# Designing a minibinder against a bacterial DUF4440 domain-containing protein

Target, a DUF4440 domain-containing protein from Bacteria: MSHLERSLVKAELDRLTMKFFQAVSFEPGEAPSYASIAALFIERGLLIKNVGSAPEISSVQEFIAPREALVGSGTLTRFHESEISESTLIFGNVAHRFSAYAKSGTLNAKPFEARGMITTQFVNTPEGWKMSAMAWDDERPGLSIDKATEHSS

Starting binder, 94 residues: GLFARLRALQRFLRYLQRDLRQARQERRQAEQRREQEGPTDAIEELIAELRYVEEVLEDLIADTRQDIAEVKERIRRSGLGGASAADLALLAED

The two are predicted to dock like this:
Amino acid sequence: MSHLERSLVKAELDRLTMKFFQAVSFEPGEAPSYASIAALFIERGLLIKNVGSAPEISSVQEFIAPREALVGSGTLTRFHESEISESTLIFGNVAHRFSAYAKSGTLNAKPFEARGMITTQFVNTPEGWKMSAMAWDDERPGLSIDKATEHSS
Amino acid sequence: GLFARLRALQRFLRYLQRDLRQARQERRQAEQRREQEGPTDAIEELIAELRYVEEVLEDLIADTRQDIAEVKERIRRSGLGGASAADLALLAED
């Protein structure tokens, strides 16, 4: 894989990741673009929240539906998620990305904030690169993104 | 927030533009080689690959510019309260 070809693949993976975070983020008075998430994933793609005591494994629609309900009822009125840093490895038609993220929002009129790590798996398909799985966990006492990323400025 | 997203998109746009300039330079160099040394299968394949890379980068740049425009409009609708001078400069950036 040439340097330019690799840079092109990396740019596409960056774009997919940015579109995911854009799709889950919205301001008060806006409708989020949750439906656009499906185009980012393969049909049988998985999203796995592993913040609690056991993983919550979802299809794309199982991820979207409860969030649509929270927004529609006025329970969730703001959500922002963005990538702080990433490490991406590409081998032919497969790739993985390990990202630190920050999220914030307003749930039941109470603000919340969290940071964490998300791992994203990608596959190249006849329709282009797609996500096949995402899994994430939030920071908590004894678990910090600073140690997970080992970044120095 | 929306300004952090705008900053990330504009950084990404600049990275894509740099890559496009590099691909165009490499293609022109390969075309010069072809004129000087005559066509070969390898040179023709390289030129074709670089043209494809340029086309995809141009599409990514257009998509990113559209995303930037959308985020700027969302910022305008939400108001500019609490915006820093750096944030306002991001709105002015093309």

Structures and binding effects alike are model predictions here, not measurements, and experiments could show something different.

## Round 1: L2N + Y15N + D67S

Entry L2N + Y15N + D67S, predicted effect: unfavorable for binding. In the binder's helix 1, L2 had rested against the target's E27, and N2 only grazed it. Y15, on the same helix, gave up a slight contact with the target's S7. In helix 2, D67 had a salt bridge with the target's K19 that S67 could not make. Binder R5 gained a salt bridge with the target's E30, but this did not make up the difference. Lost charge pairing may have contributed, though the three edits were not separated. The starting design stayed the best so far.

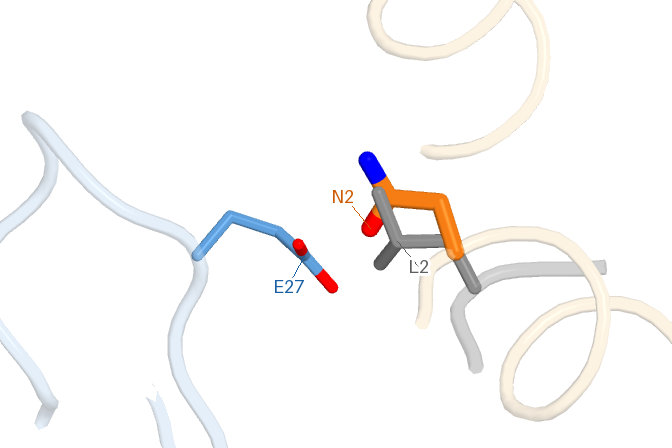
Close-up of L2N with the old side chain in gray, the new one in orange and the target's E27 in blue. Each close-up shows one of several predicted models, with close polar atoms joined by dashes; the text counts only contacts that most of the models share.

## Round 2: R5L + F12H + D67G

With R5L + F12H + D67G made, recognition of the target was predicted to deteriorate badly. The model no longer settled on a reliable placement, so there are no new contacts to read. Before the edits, helix 1 had set R5 against the target's Q22 and F12 against its A11, D14, R15 and M18, while D67 on helix 2 paired with K19. Histidine is more polar than phenylalanine and glycine carries no charge, so both edits may have hurt; the round cannot say which mattered most. The best design so far was kept.

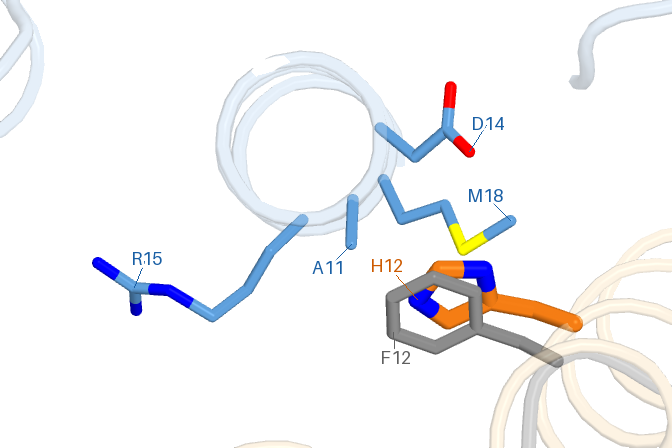
Close-up of F12H with the target's A11, D14, R15 and M18.

## Round 3: L9F + L57A + R74Y

For L9F + L57A + R74Y, predicted binding to the target was far lower. Again no dependable placement emerged. The old contacts were L9 (helix 1) against the target's M18, L57 (helix 2) against its L8, and R74 (helix 2) in a salt bridge with E30 plus a hydrogen bond to the backbone of S25. Tyrosine has no positive charge to offer E30, and alanine is much smaller than leucine. Either could be part of the reason. None of the edits was carried forward.

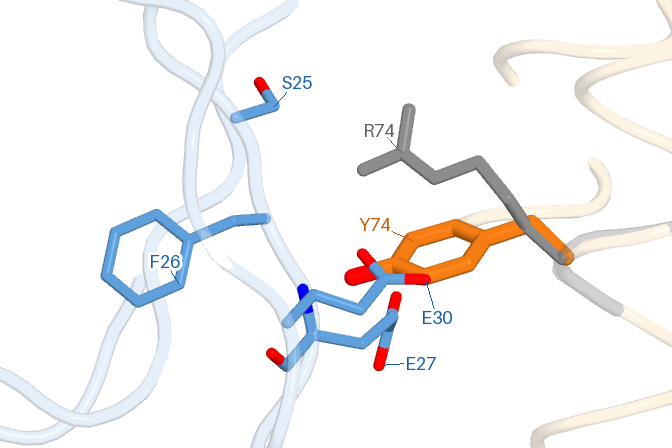
Close-up of R74Y, laid onto the earlier design's pose, with the target's S25, F26, E27 and E30.

## Round 4: R5N + V56Y + L60E

Scored R5N + V56Y + L60E. Predicted verdict: a large loss. R5 on helix 1 had lain along the target's Q22; on helix 2, V56 had touched L8 and L60 had covered R15. The modelled complex lost its definition with all three changed, so their new contacts are unknown. Three side chains changed size or polarity at once, and the loss cannot be assigned to any one of them. The best design so far stood.

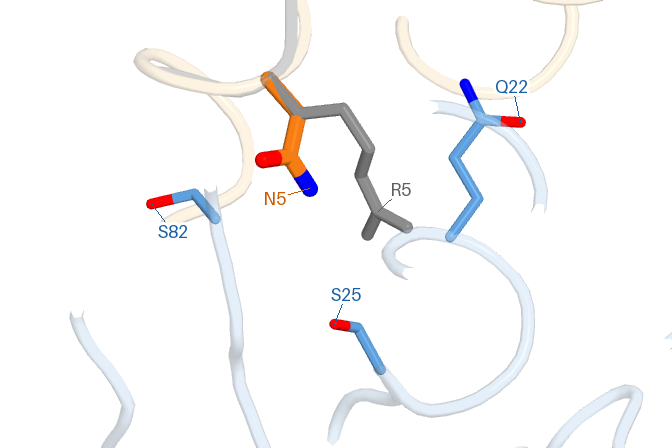
Close-up of R5N, laid onto the earlier design's pose, with the target's Q22, S25 and S82.

## Round 5: V56I

Entry V56I, predicted effect: strongly unfavorable for binding. This was a single edit on helix 2, where V56 sat against the target's L8. Isoleucine is just as greasy and only slightly larger, yet the model lost confidence in the placement. The contacts do not explain so large a drop from so small a change. The valine stayed.

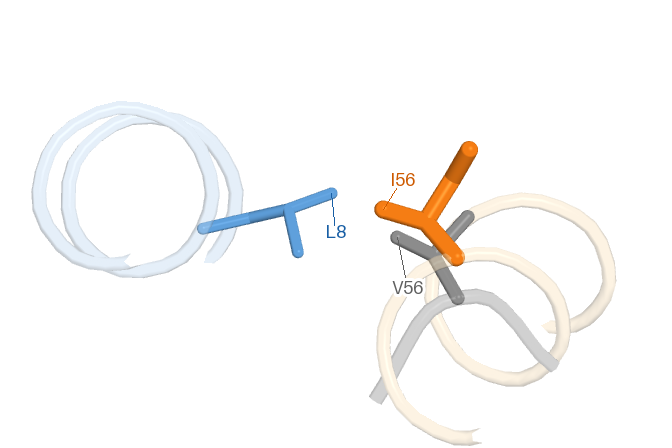
Close-up of V56I with the target's L8.

## Round 6: L2N

With L2N made on its own, recognition was predicted to deteriorate sharply. L2, near the start of helix 1, had rested against the target's E27; with asparagine there, no reliable placement was found. The likely reason is that a greasy side chain was exchanged for a polar one, which gives up nonpolar contact. Here the loss belongs to this edit alone. The best design so far was unchanged.

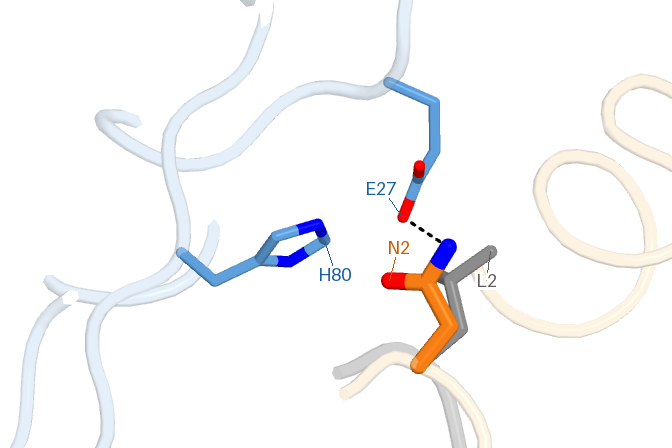
Close-up of L2N with the target's E27 and H80.

## Round 7: D19L

For D19L, predicted binding to the target was far higher. D19, on helix 1, had made only slight contact with the target's L4 and S7. L19 lay firmly against S7, and binder R5 gained a hydrogen bond to S25. A plausible reason is that a charged side chain with no partner gave way to a greasy one in a partly nonpolar setting. As a lone edit, it earns the credit. D19L was carried forward, and the design with it became the best so far.

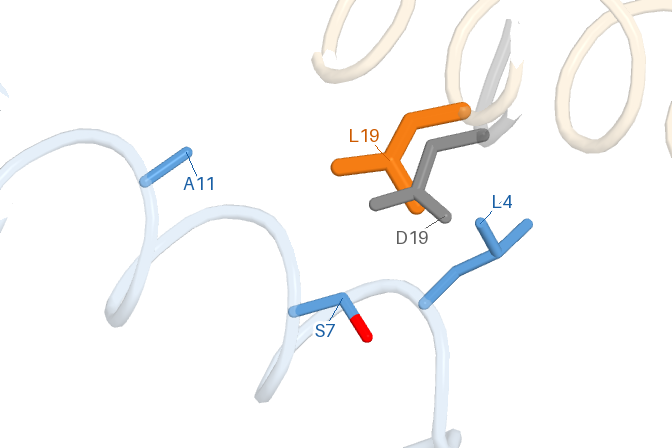
Close-up of D19L with the target's L4, S7 and A11.

## Round 8: F12Y + Q22N + R74W

Scored F12Y + Q22N + R74W. Predicted verdict: a large loss. On helix 1, Y12 made a hydrogen bond to the backbone of the target's A11 and kept R15 and M18, but no longer pressed against D14. Binder Q22, also on helix 1, gave up a faint contact with the target's L4. On helix 2, W74 leaned on E30 where R74 had formed a salt bridge. R5 picked up a salt bridge with E30 but dropped its bond to S25. Trading charge for aromatic bulk beside an acid may have hurt, though the edits were not tested apart. The D19L design remained the best so far.

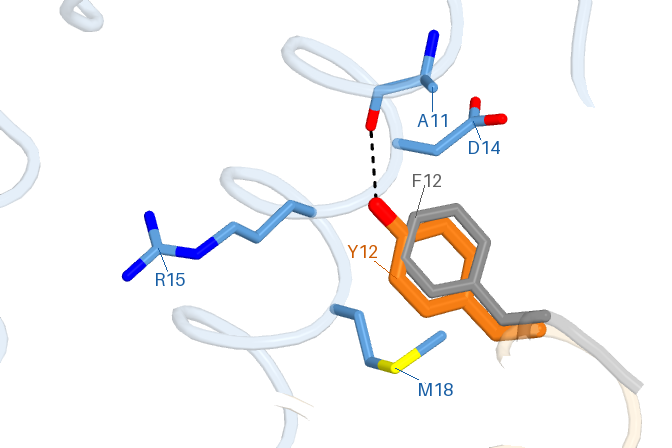
Close-up of F12Y with the target's A11, D14, R15 and M18.

## Round 9: D67E

Entry D67E, predicted effect: unfavorable for binding. Glutamate has the same charge as aspartate and a longer side chain, and on helix 2 it kept the salt bridge with the target's K19. The only listed loss was R5's hydrogen bond to S25. That may be part of the story, but the contacts do not fully explain the result. D67 was retained.

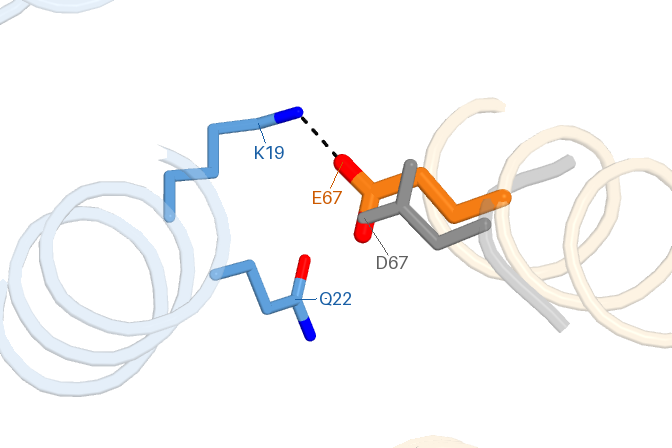
Close-up of D67E with the target's K19 and Q22.

## Round 10: G1N + D67T + R74A

With G1N + D67T + R74A made, recognition was predicted to deteriorate. At the binder's leading loop, the backbone of N1 gained a hydrogen bond to the target's H80. On helix 2, T67 kept only light contact with K19 and Q22, and A74 reached nothing. R5 formed a salt bridge with E30 but lost its bond to S25. Two charged side chains became uncharged, which probably weakened the pairing with K19 and E30. The best design so far was not replaced.

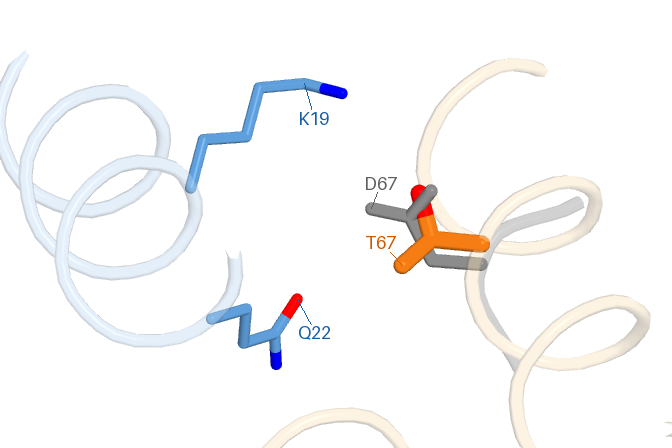
Close-up of D67T with the target's K19 and Q22.

## Round 11: L2F + A23R + E26Y

For L2F + A23R + E26Y, all on helix 1, predicted binding was far lower. F2 touched the target's E27 and E30, and its backbone bonded to E27. R23 lay against L4 and bonded to S7, while Y26 lost the contact E26 had made with L4. Elsewhere, F12 came away from A11, L19 from S7, and R5 from S25. The new contacts came at the cost of established ones, perhaps because the added bulk shifted the helix. The best design so far stayed in place.

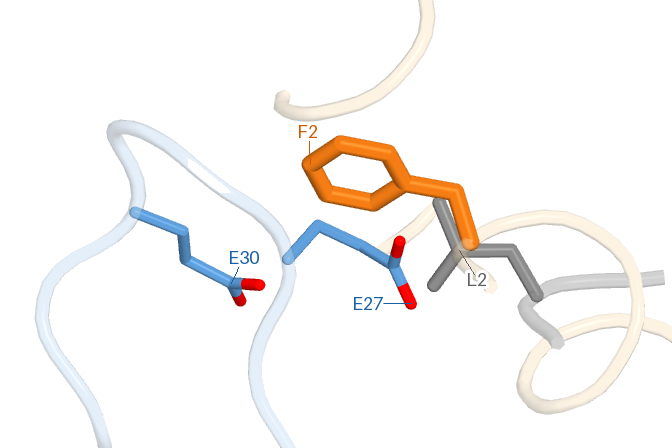
Close-up of L2F with the target's E27 and E30.

## Round 12: R5I + D67S + A92K

Scored R5I + D67S + A92K. Predicted verdict: neutral. On helix 1, I5 sat against the target's Q22 and H80 but could not keep R5's hydrogen bond to S25. S67 on helix 2 only brushed K19, and residue 92 on helix 3 had no lasting contact before or after. L9 gained Q22, L60 gained E12, and R74 bonded to the backbone of S25. These gains may have offset the lost polar contacts. The edits were not adopted.

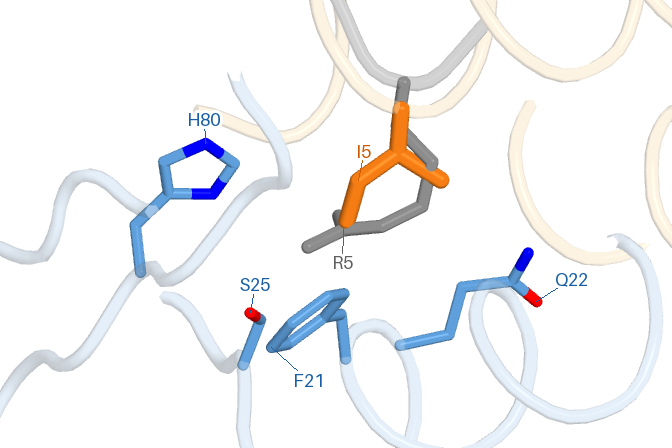
Close-up of R5I with the target's F21, Q22, S25 and H80.

## Round 13: L50Y

Entry L50Y, predicted effect: neutral for binding. L50, on helix 2, had only skimmed the target's L4; the larger, aromatic Y50 settled against both M1 and L4. The extra contact brought no predicted advantage, and the contacts do not show why. The best design so far kept its leucine.

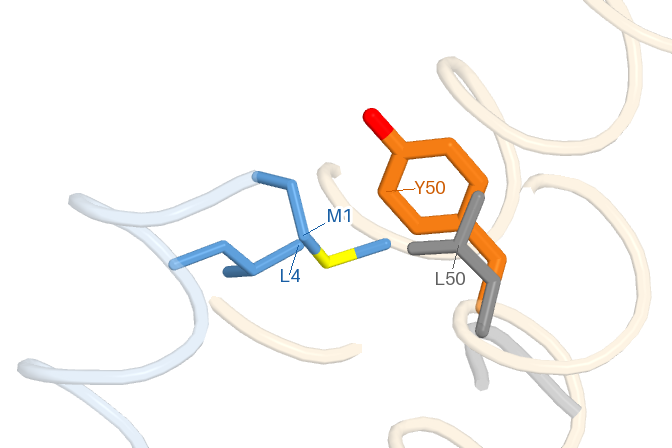
Close-up of L50Y with the target's M1 and L4.

## Round 14: Y15L + L60T + D67E

With Y15L + L60T + D67E made, recognition was predicted to deteriorate. On helix 1, L15 sat more firmly against the target's A11 than Y15 had. On helix 2, T60 lost L60's contact with R15, while E67 kept the salt bridge with K19. L2 also left E27, and F12 left D14. Threonine is smaller and more polar than leucine, so the change at 60 may have contributed, but it was not isolated. Nothing was carried forward.

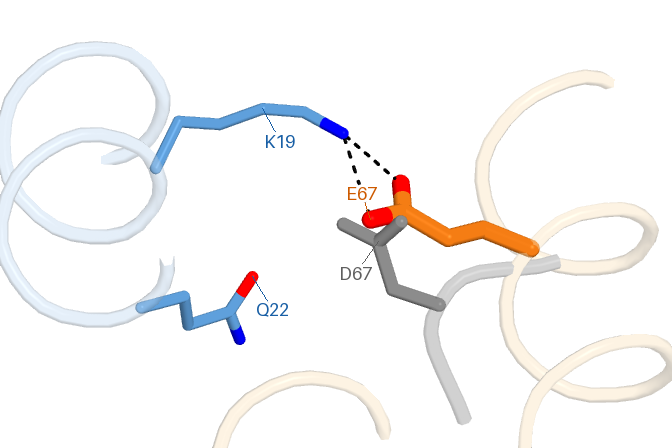
Close-up of D67E with the target's K19 and Q22.

## Round 15: L2A + L19M + D67P

For L2A + L19M + D67P, predicted binding was far lower. On helix 1, A2 replaced side-chain contact with a backbone hydrogen bond to the target's E27, and M19 touched both S7 and A11. On helix 2, P67 made no lasting contact where D67 had paired with K19. R5's bond to S25 and F12's contact with A11 also went. Loss of the charge at 67 and of bulk at 2 are both plausible contributors. The best design so far held.

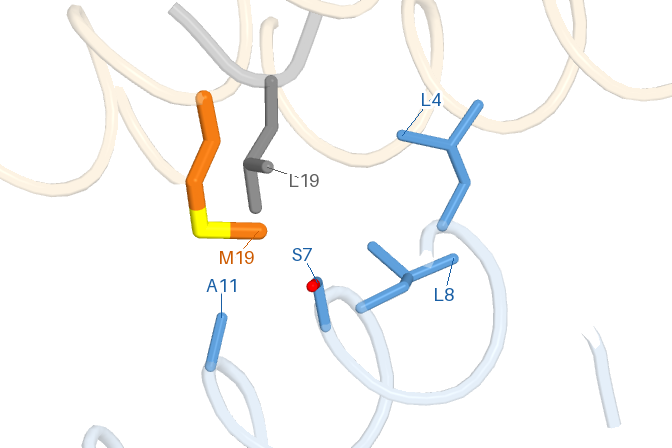
Close-up of L19M with the target's L4, S7, L8 and A11.

## Round 16: L2N + F12H + E49S

Scored L2N + F12H + E49S. Predicted verdict: a large loss. On helix 1, N2 bonded to the target's E30 but left E27, and H12 kept A11 and M18 while losing D14 and R15. On helix 2, E49 had touched M1 with its negative charge near that of the target's E5; S49 removed the clash of charges but made little contact. The more polar residues at 2 and 12 probably gave up useful nonpolar contact. The best design so far was kept.

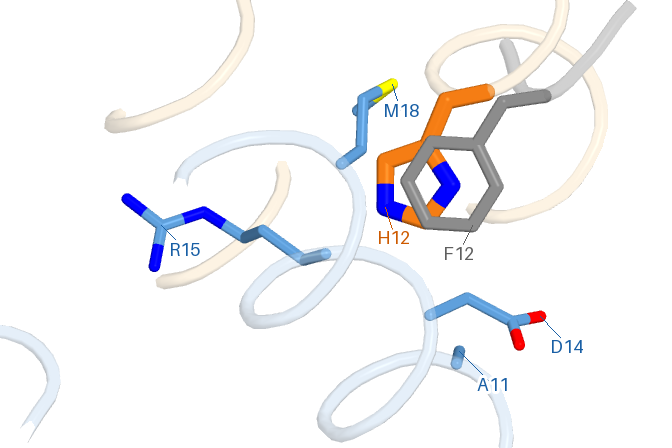
Close-up of F12H with the target's A11, D14, R15 and M18.

## Round 17: L2Y + L9F + L60A

Entry L2Y + L9F + L60A, predicted effect: unfavorable for binding. On helix 1, Y2 spread over the target's F26, E27, E30 and H80 and bonded to E30, while F9 reached Q22 as well as M18. On helix 2, the much smaller A60 lost R15. That lost contact may have counted against the trio, but the gains elsewhere leave the result only partly explained. No edit was carried forward.

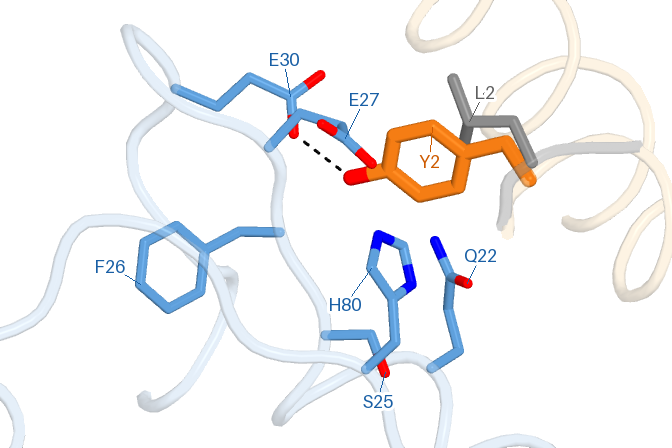
Close-up of L2Y with the target's Q22, S25, F26, E27, E30 and H80.

## Round 18: V53I + V56K + S78Q

With V53I + V56K + S78Q made, all on helix 2, recognition was predicted to improve. V53 had touched only the target's L8; I53 reached L4, E5 and L8. K56 stayed against L8, and Q78 met E27, where S78 had made no lasting contact. L60 also gained E12, while E49 left M1. The larger side chains probably added contact, but the credit belongs to the trio. All three edits were carried forward.

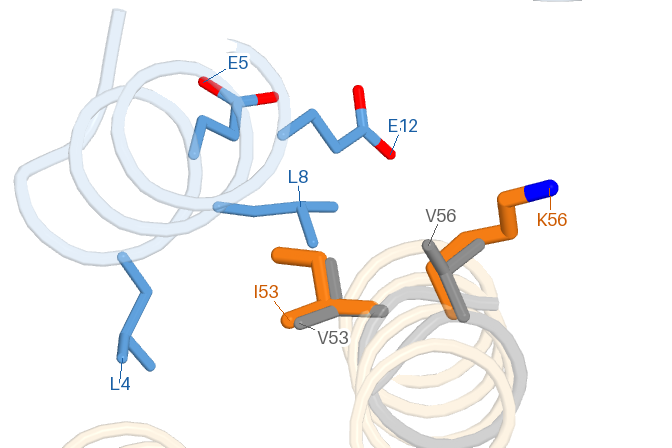
Close-up of V53I and V56K with the target's L4, E5, L8 and E12.

## The overall best design

The overall best was the design from round 18, carrying D19L + V53I + V56K + S78Q. It was predicted to bind far better than the start, with a confidently modelled interface.

Final binder: GLFARLRALQRFLRYLQRLLRQARQERRQAEQRREQEGPTDAIEELIAELRYIEEKLEDLIADTRQDIAEVKERIRRQGLGGASAADLALLAED

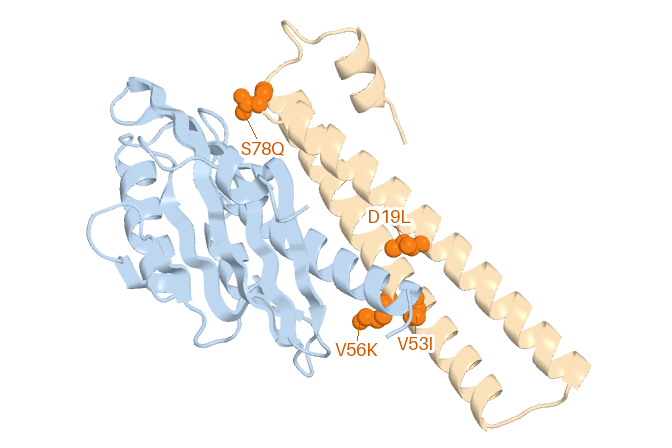
The whole final complex, with the target in pale blue, the binder in pale orange and the side chains that differ from the start as orange spheres.

## What this target wants from a binder

The predictions favor two binder helices that set greasy side chains against the target's L4, L8, A11 and M18, and charged ones beside its R15, K19 and E30.

On helix 1, leucine is favored at position 2: asparagine failed alone, and asparagine, phenylalanine, alanine and tyrosine all sat in losing groups. Phenylalanine is favored at 12, since groups with histidine or tyrosine there did much worse. Leucine at 19 has the clearest support, because replacing aspartate was a large predicted gain by itself. Leucine at 9 is best left alone, though phenylalanine there was only tried in company. Position 5 looks more forgiving: arginine reaches Q22 and S25, but a group with isoleucine broke even.

On helix 2, the trio of isoleucine at 53, lysine at 56 and glutamine at 78 is favored as a set. Position 56 is hard to read, since isoleucine failed alone while lysine belonged to a winning group. Leucines at 57 and 60 are worth keeping, as every group that changed them lost. Aspartate at 67 suits the basic R15 and K19; glutamate was worse alone, and no replacement there brought a gain. D63 makes similar charge pairs but was never varied. Arginine at 74 suits the acidic E30, and groups that removed it lost.

The things to avoid are an unpaired acid at 19, polar replacements at 2, and loss of charge at 67 or 74, with the last less certain because it was never tested alone. New contacts are not enough by themselves: several losing groups gained some, and tyrosine at 50 added contact without a predicted benefit.